# A minibinder against a Sphingomonadales plasmid maintenance system killer

This site poses a mixed chemical problem: nonpolar side chains on a helical stretch lie beside charged groups and exposed backbone. A binder has to cover the greasy surface without leaving buried polar atoms unpartnered. The target is the plasmid maintenance system killer from Sphingomonadales, and the binder is a 75-residue minibinder. All structures and binding outcomes here are computed rather than measured.

Target sequence: MKIITIRDKRLKALVENPGLTAVKGLDPFETRRIIEMLAAIRVMNHPLDLLAFPKWKAHELKPGQPGKWALTVTGNYRLTFRVDIARQEVTVLDYEDYH

Starting binder: RTYTEAELTDLKYEALRIVYDAYQRSPERYDEDDVYLLAGLVRGGNYSVDAALLRLRRDPSDADIRRFLEAVRRQ

Folding the sequences together gives this model.
């Protein structure tokens, strides 16, 4: 799917610079896992494809935010995004702390 | 009788959505490894549509879902 909008500046840097492996404000483990997640998102045809990675705990944020998905990066930190399946688009890509 | 590639893809994701929603509601009733196996097979595109897959109804029972997952495991 095509990534259209990105809220977090660190994620924007990783999306726009495919060779980038370090970003200020992310540790090396976070950076590596996010790069892997972004690669999977770019090639996915459906958000349920992300269930093939059990450690990411992919889930839709229903009932409160239908169409929004979360992946566990580390601890309480989540990669979050909205999916439009018909357009094959990902929007509002963000990195959130769920205390 | 004959399904297009797009129709087969839609049926696979519909089955995975049904299983995933059931697993999310009642995780104790399902083997987590079966759910992840199904997800990997659907994502890989190498999972053939089985007649059992096509028989999952709009409101399947837990027994229907478990029989389906057993058939998937045998593939």
């Amino acid at each position: 799917m095509k990534i259209i909008t990105i809220r977090d500046k660190r994620l924007k840097a990783l999306v726009e610079n495919p060779g980038l492996t370090a970003v200020k404000g992310l540790d090396p483990f976070e950076t590596r896992r996010i790069i892997e997640m972004l690669a999977a998102i770019r090639v996915m045809n459906h958000p349920l494809d992300l269930l093939a990675f059990p450690k990411w705990k992919a889930h839709e944020l229903k009932p409160g935010q239908p169409g929004k998905w979360a992946l566990t990066v580390t601890g309480n930190y989540r990669l979050t995004f909205r999916v439009d399946i018909a357009r094959q688009e990902v929007t509002v890509l963000d990195y959130e702390d769920y205390h | 009788r004959t399904y297009t590639e797009a129709e087969l893809t839609d049926l696979k994701y519909e089955a995975l959505r049904i299983v995933y929603d059931a697993y999310q509601r009642s995780p104790e009733r399902y083997d987590e490894d079966d759910v992840y196996l199904l997800a990997g097979l659907v994502r890989g595109g190498n999972y053939s549509v089985d007649a059992a897959l096509l028989r999952l109804r709009r409101d399947p029972s837990d027994a229907d879902i478990r029989r389906f997952l057993e058939a998937v495991r045998r593939q």

## Helix 2 opposite the target's helical stretch

Step 1. Predicted affinity following p.Gly40Arg turns out higher. Glycine at this helix 2 position has no steady partner, whereas arginine lies against target Ala52, probably using the nonpolar part of its side chain. Binder Tyr20 also reaches target His59. The substitution enters the working design, the best variant so far, on which each next step builds.

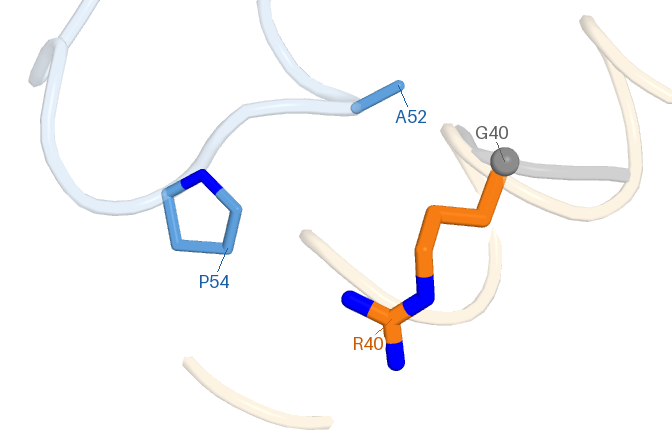
The p.Gly40Arg site, with the old residue in gray, the new in orange, and target Ala52 and Pro54 in blue. Here and below, any dashes link polar atoms that lie close in one sampled model; the text counts only contacts that most of the models share.

Step 2. In the binder, p.Tyr36His is expected to raise affinity for the target. Histidine keeps tyrosine's contact with target Pro54 and adds a hydrogen bond to the backbone of target Leu51, while binder Ala39 gains target Ala52. The smaller ring may let the helix sit closer. His36 is carried forward with Arg40.

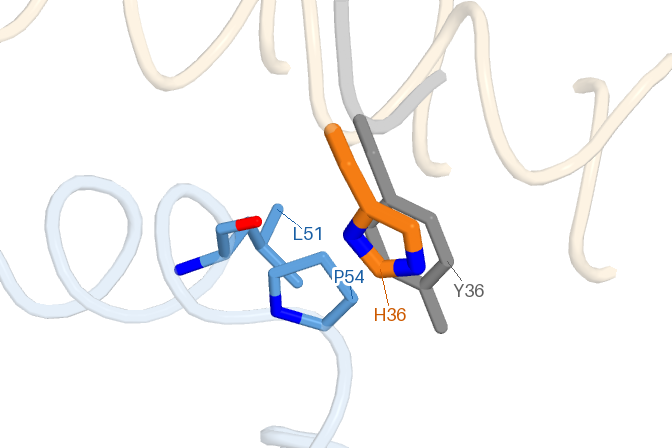
Binder p.Tyr36His beside target Leu51 and Pro54.

## Around target Leu51

Step 3. Once p.Tyr20Gln is in the sequence, modelled affinity is much lower. On helix 1, tyrosine covers target Leu48 and Leu51 and hydrogen-bonds to the backbone of target Glu60; glutamine retains only Leu51. The salt bridge from binder Arg17 to target Glu60 also disappears. The ring appears to supply both nonpolar area and reach, and Tyr20 stays.

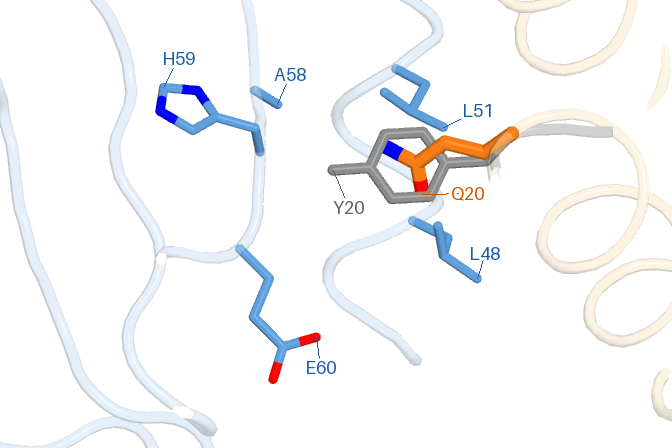
Binder p.Tyr20Gln with target Leu48, Leu51 and Glu60.

Step 4. Introducing p.Ala39Gly is predicted to lower binding sharply. Alanine's methyl group rests against target Leu51 and Ala52, which glycine hardly reaches. Lost packing is the likely cost, perhaps compounded by glycine's tendency to loosen a helix. Ala39 is retained.

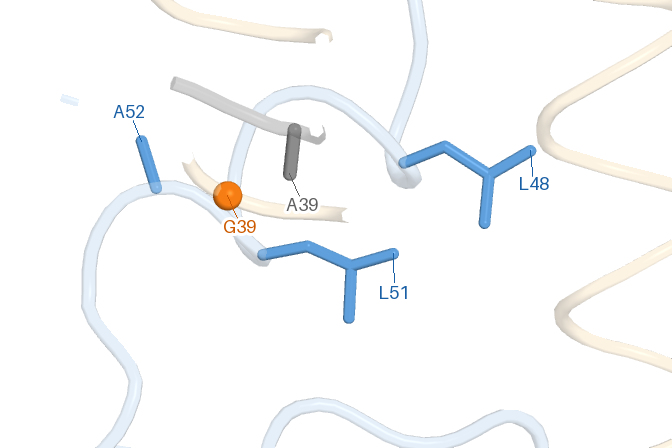
Binder p.Ala39Gly facing target Leu48, Leu51 and Ala52.

## Along the face of helix 2

Step 5. Computed binding after p.Arg43Leu is about the same. Leucine preserves arginine's contacts with target Asp49 and Phe53 and adds target Ala52, suggesting that a positive charge is dispensable here. With no clear gain, the working design keeps Arg43.

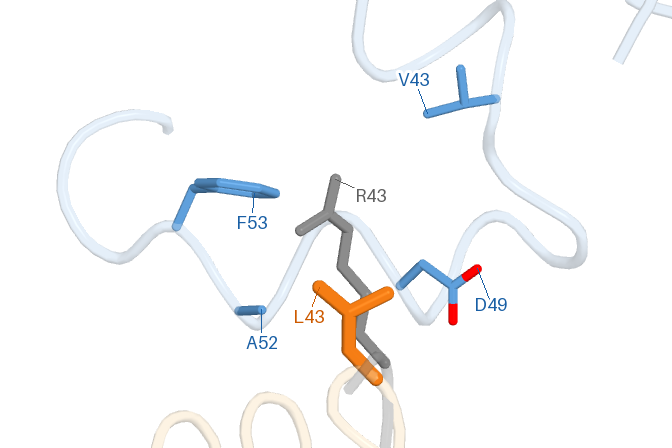
Binder p.Arg43Leu among target Val43, Asp49, Ala52 and Phe53.

Step 6. Predicted affinity following p.Val35Ser turns out lower. Valine only grazes target Leu51, yet with serine the binder shifts, leaving this position loosely beside target Ala52, Phe53 and Pro54. Binder Leu16 trades target Leu48 for Ala52, and binder Arg17 loses its salt bridge. Valine may help set the docking geometry, and it stays.

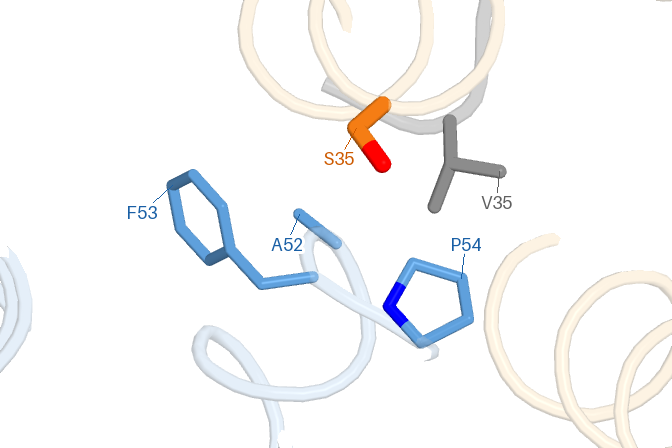
Binder p.Val35Ser near target Ala52, Phe53 and Pro54, with the old binder laid onto the new pose.

Step 7. The substitution p.His36Leu is expected to lower affinity greatly. Leucine still meets target Pro54, but its side chain cannot hydrogen-bond to the backbone of target Leu51. Binder Tyr20 also loses its backbone bond, and binder Ala39 and Arg43 each lose a partner. Nonpolar contact alone seems insufficient, so His36 remains.

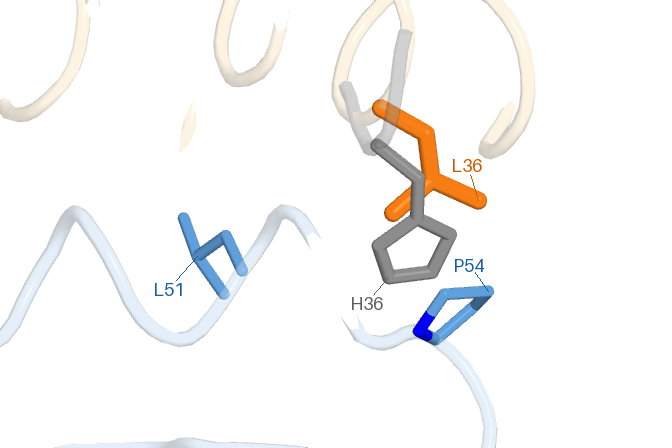
Binder p.His36Leu next to target Leu51 and Pro54.

Step 8. With p.Arg43Glu in the sequence, computed affinity is much lower. Glutamate remains against target Asp49 but gives up target Phe53. Pairing two carboxylates plausibly adds repulsion to the lost packing. The substitution is set aside.

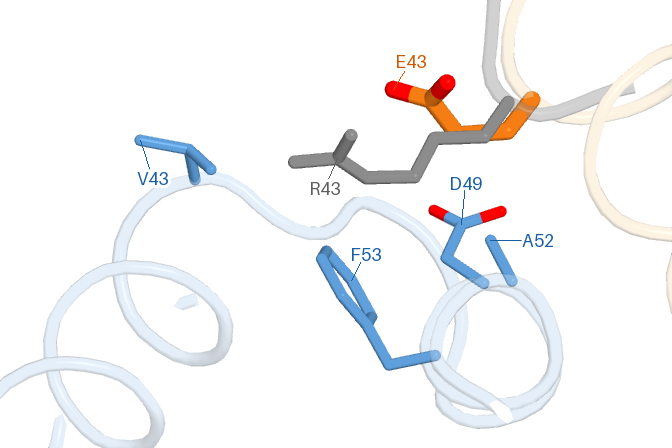
Binder p.Arg43Glu with target Asp49, Ala52 and Phe53.

## Helix 1 at target His46 and Asp49

Step 9. Introducing p.Tyr13Leu is predicted to weaken binding greatly. Tyrosine lies against target His46 and Asp49 and hydrogen-bonds to the latter; leucine only skims both. Binder Arg17 also loses its salt bridge. A shorter, purely nonpolar side chain apparently cannot serve this polar patch, and Tyr13 stays.

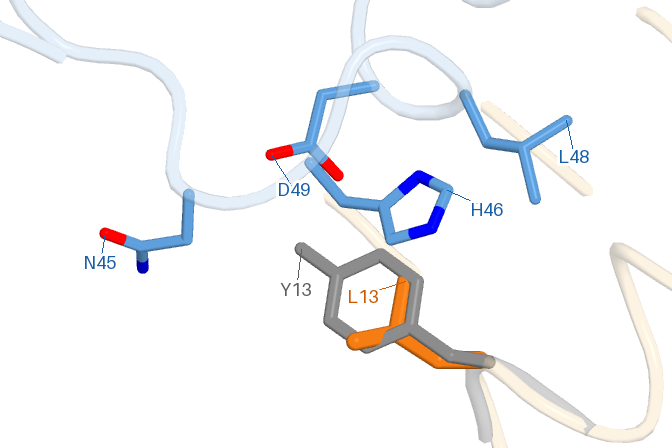
Binder p.Tyr13Leu beside target His46 and Asp49.

Step 10. Modelled binding after p.Tyr13Gln is much weaker. Glutamine preserves the hydrogen bond to target Asp49 but loses the ring's packing against that residue and target His46. Together with the leucine variant, this suggests that the position needs aromatic bulk, for which a hydrogen bond alone cannot compensate. The working design is unchanged.

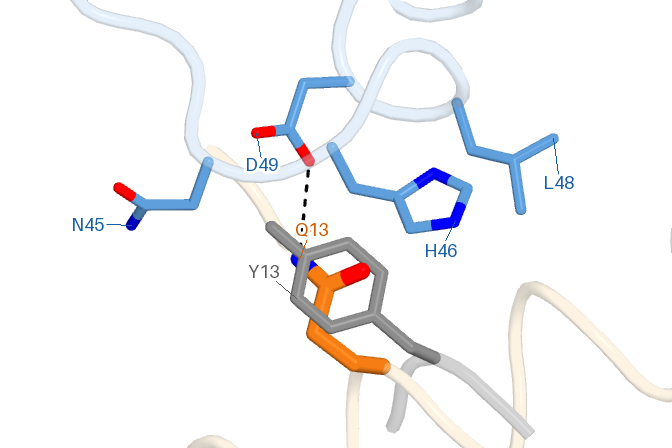
Binder p.Tyr13Gln with target Asn45, His46, Leu48 and Asp49.

## Helix 2 and its flanking loops

Step 11. Predicted affinity following p.Arg40Gly turns out much lower. Restoring glycine removes the contact with target Ala52, and the binder shifts: its Tyr20 and Tyr23 meet target Pro54, while its Leu16 leaves target Leu48. This agrees in direction with step 1, and Arg40 is kept. Arginine may contribute both contact and helix stability.

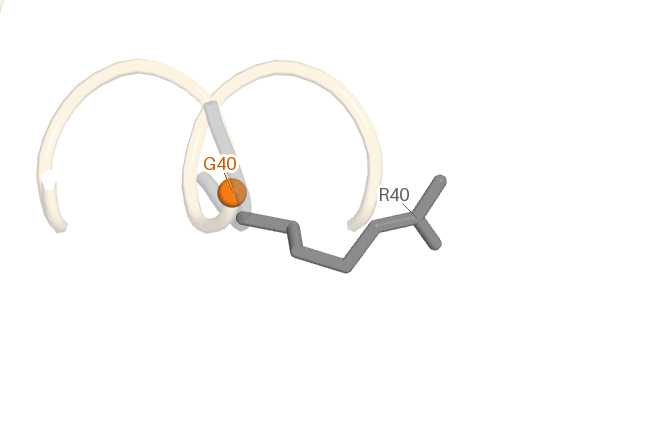
The p.Arg40Gly site, with the old binder laid onto the new pose.

Step 12. In the binder, p.Val49Pro is expected to leave affinity essentially intact. Neither residue makes steady contact with the target, and the loop presumably accommodates proline's restricted backbone. The working design keeps valine.

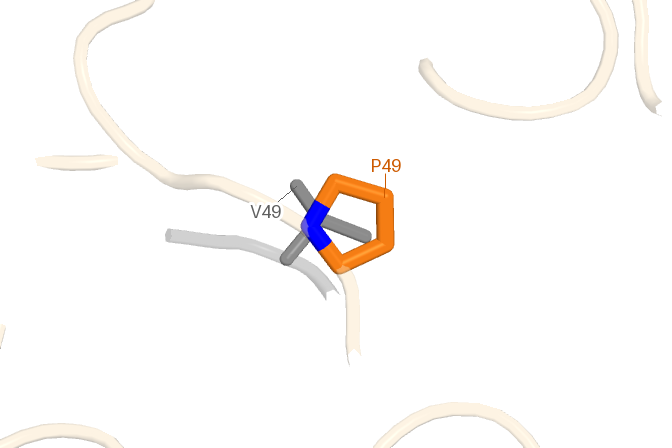
Binder p.Val49Pro, with no target residue close enough to draw.

Step 13. Once p.Arg43Lys is in place, modelled affinity is lower. Lysine conserves the charge, but loses target Asp49 and only brushes target Phe53. Across arginine, leucine, glutamate and lysine, firm contact with that phenylalanine seems to matter more than positive charge. Arg43 stays in the binder.

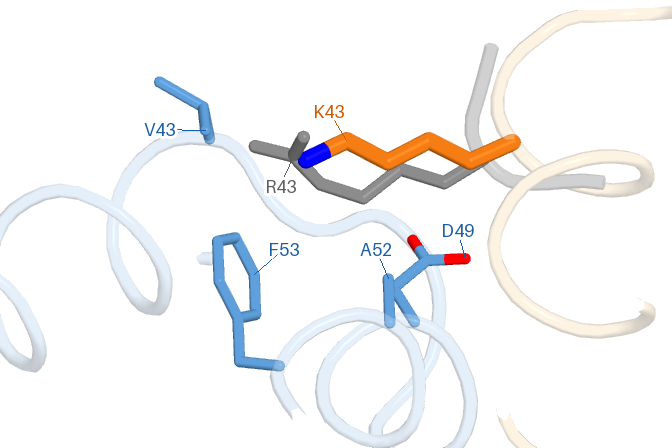
Binder p.Arg43Lys near target Asp49 and Phe53.

Step 14. Introducing p.His36Asp is predicted to lower binding steeply. Aspartate loses the hydrogen bond to the backbone of target Leu51 and scarcely reaches target Pro54. Binder Leu16 and Ala39 also part from target Leu48 and Leu51, respectively. Histidine, which is retained, probably suits this spot because it combines a compact ring with a hydrogen-bond donor.

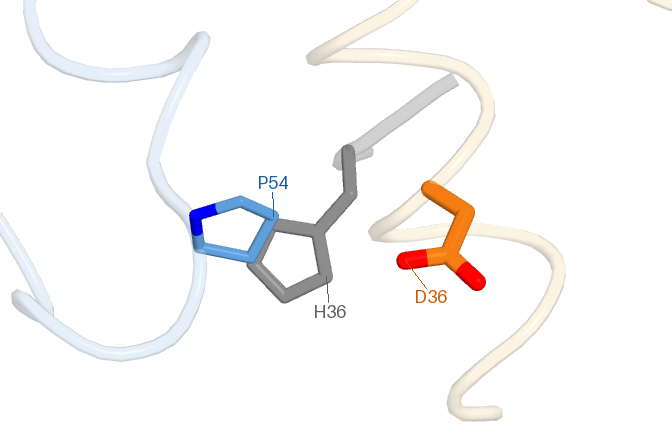
Binder p.His36Asp by target Pro54, with the old binder laid onto the new pose.

Step 15. Computed binding after p.Arg29Val is weaker. Neither loop residue holds a steady target contact, although binder Tyr20 loses its bond to the backbone of target Glu60. The local contacts do not explain the result. Arg29 remains.

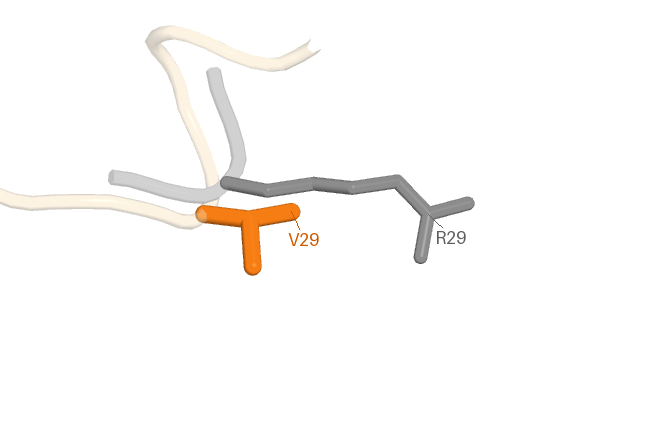
Binder p.Arg29Val, with no target residue within drawing range.

## Beside target Leu48 and Leu51

Step 16. Predicted affinity following p.Leu16Ile turns out lower. Both isomers touch target Leu48, but with isoleucine, binder His36 loses target Leu51 and Pro54, and binder Ala39 exchanges target Leu51 for Pro54. Branching nearer the backbone may alter how the two helices settle onto the site. Leu16 is retained.

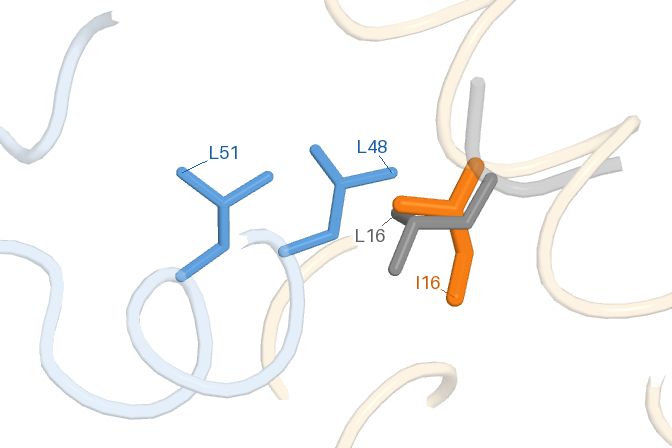
Binder p.Leu16Ile opposite target Leu48 and Leu51.

Step 17. The substitution p.Val35Tyr is expected to lower affinity substantially. Tyrosine presses against target Leu51 and Pro54, making more contact than valine, but the binder moves. Its Leu16 leaves target Leu48, its His36 loses the backbone bond, and its Ala39 leaves target Leu51. The large ring seems to displace more valuable interactions and is set aside.

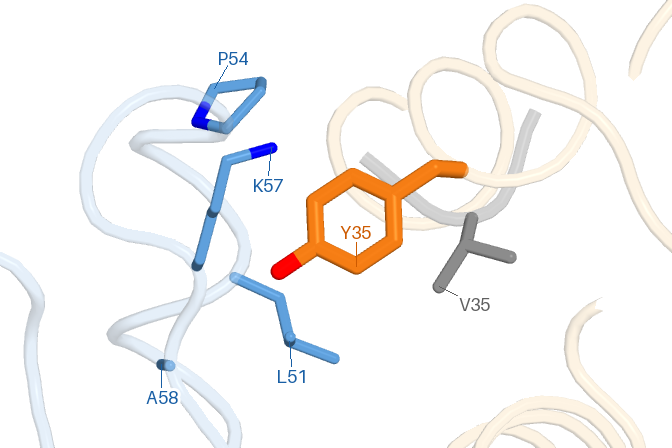
Binder p.Val35Tyr among target Leu51, Pro54, Lys57 and Ala58.

Step 18. With p.Val35Asp in the sequence, computed affinity is much lower. The variant cannot be placed reliably on the target, so its contacts are unknown. A charge may be costly where valine sits near target Leu51. All three replacements suggest a preference for a modest nonpolar side chain, and Val35 stays.

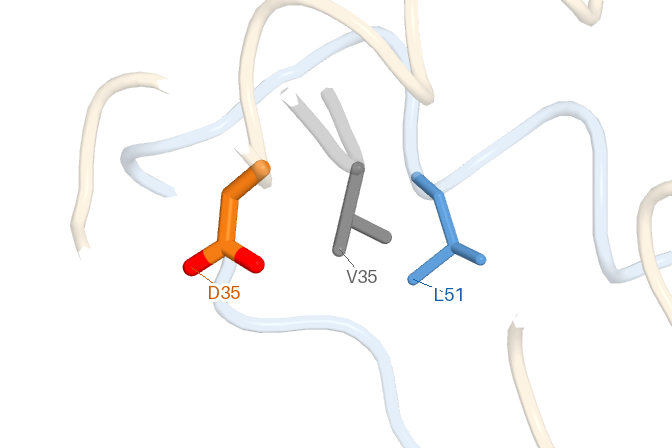
Binder p.Val35Asp near target Leu51, with the variant laid onto the earlier design's pose.

## The loop after helix 2

Step 19. Introducing p.Tyr47Leu is predicted to raise binding to the target. Neither side chain has a steady target partner, so the contacts offer no explanation. The substitution joins the working design.

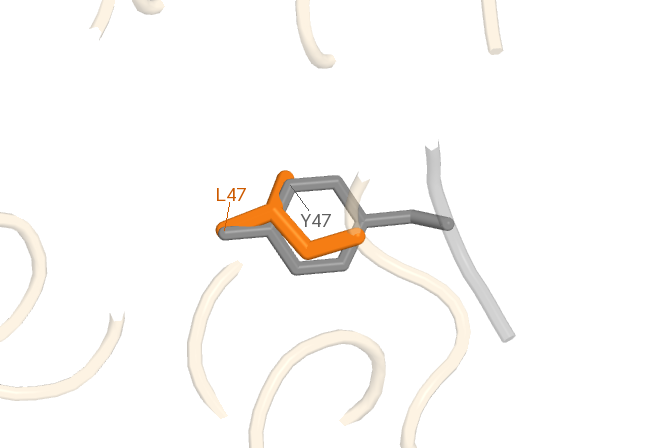
Binder p.Tyr47Leu, with no target residue near enough to show.

## What this target wants from a binder

The best variant in the series is p.Tyr36His + p.Gly40Arg + p.Tyr47Leu. Its predicted binding is much stronger than that of the start, and its interface is modelled with confidence.

Final binder: RTYTEAELTDLKYEALRIVYDAYQRSPERYDEDDVHLLARLVRGGNLSVDAALLRLRRDPSDADIRRFLEAVRRQ

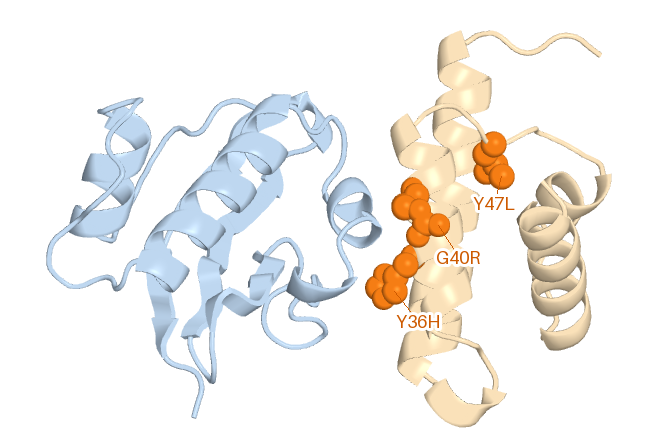
The final complex, with the target in pale blue, the binder in pale orange, and side chains that differ from the start as orange spheres.

The predictions favor two helices covering the target from His46 to Pro54, with hydrogen bonds flanking the nonpolar contacts. On binder helix 1, they favor tyrosine at 13 against target His46 and Asp49, leucine at 16 against target Leu48, and tyrosine at 20 spanning target Leu48, Leu51 and the Glu60 backbone. Binder Arg17 forms a salt bridge with target Glu60 but also lies near target Lys62; its net value is untested.

On binder helix 2, they favor histidine at 36 for the backbone of target Leu51, alanine's methyl at 39, and arginine at 40 over target Ala52. Binder position 43 accepts arginine or leucine, both of which reach target Phe53, while 35 fares best as valine. In the binder's loops, Arg29 and Leu47 are favored for unclear reasons.

The predictions disfavor glycine at binder positions 39 and 40, acidic side chains at 35, 36 and 43, and loss of either interface tyrosine. Even conservative exchanges, isoleucine at 16 or lysine at 43, carry a predicted cost, as does extra bulk at 35 that moves the binder away from its other contacts.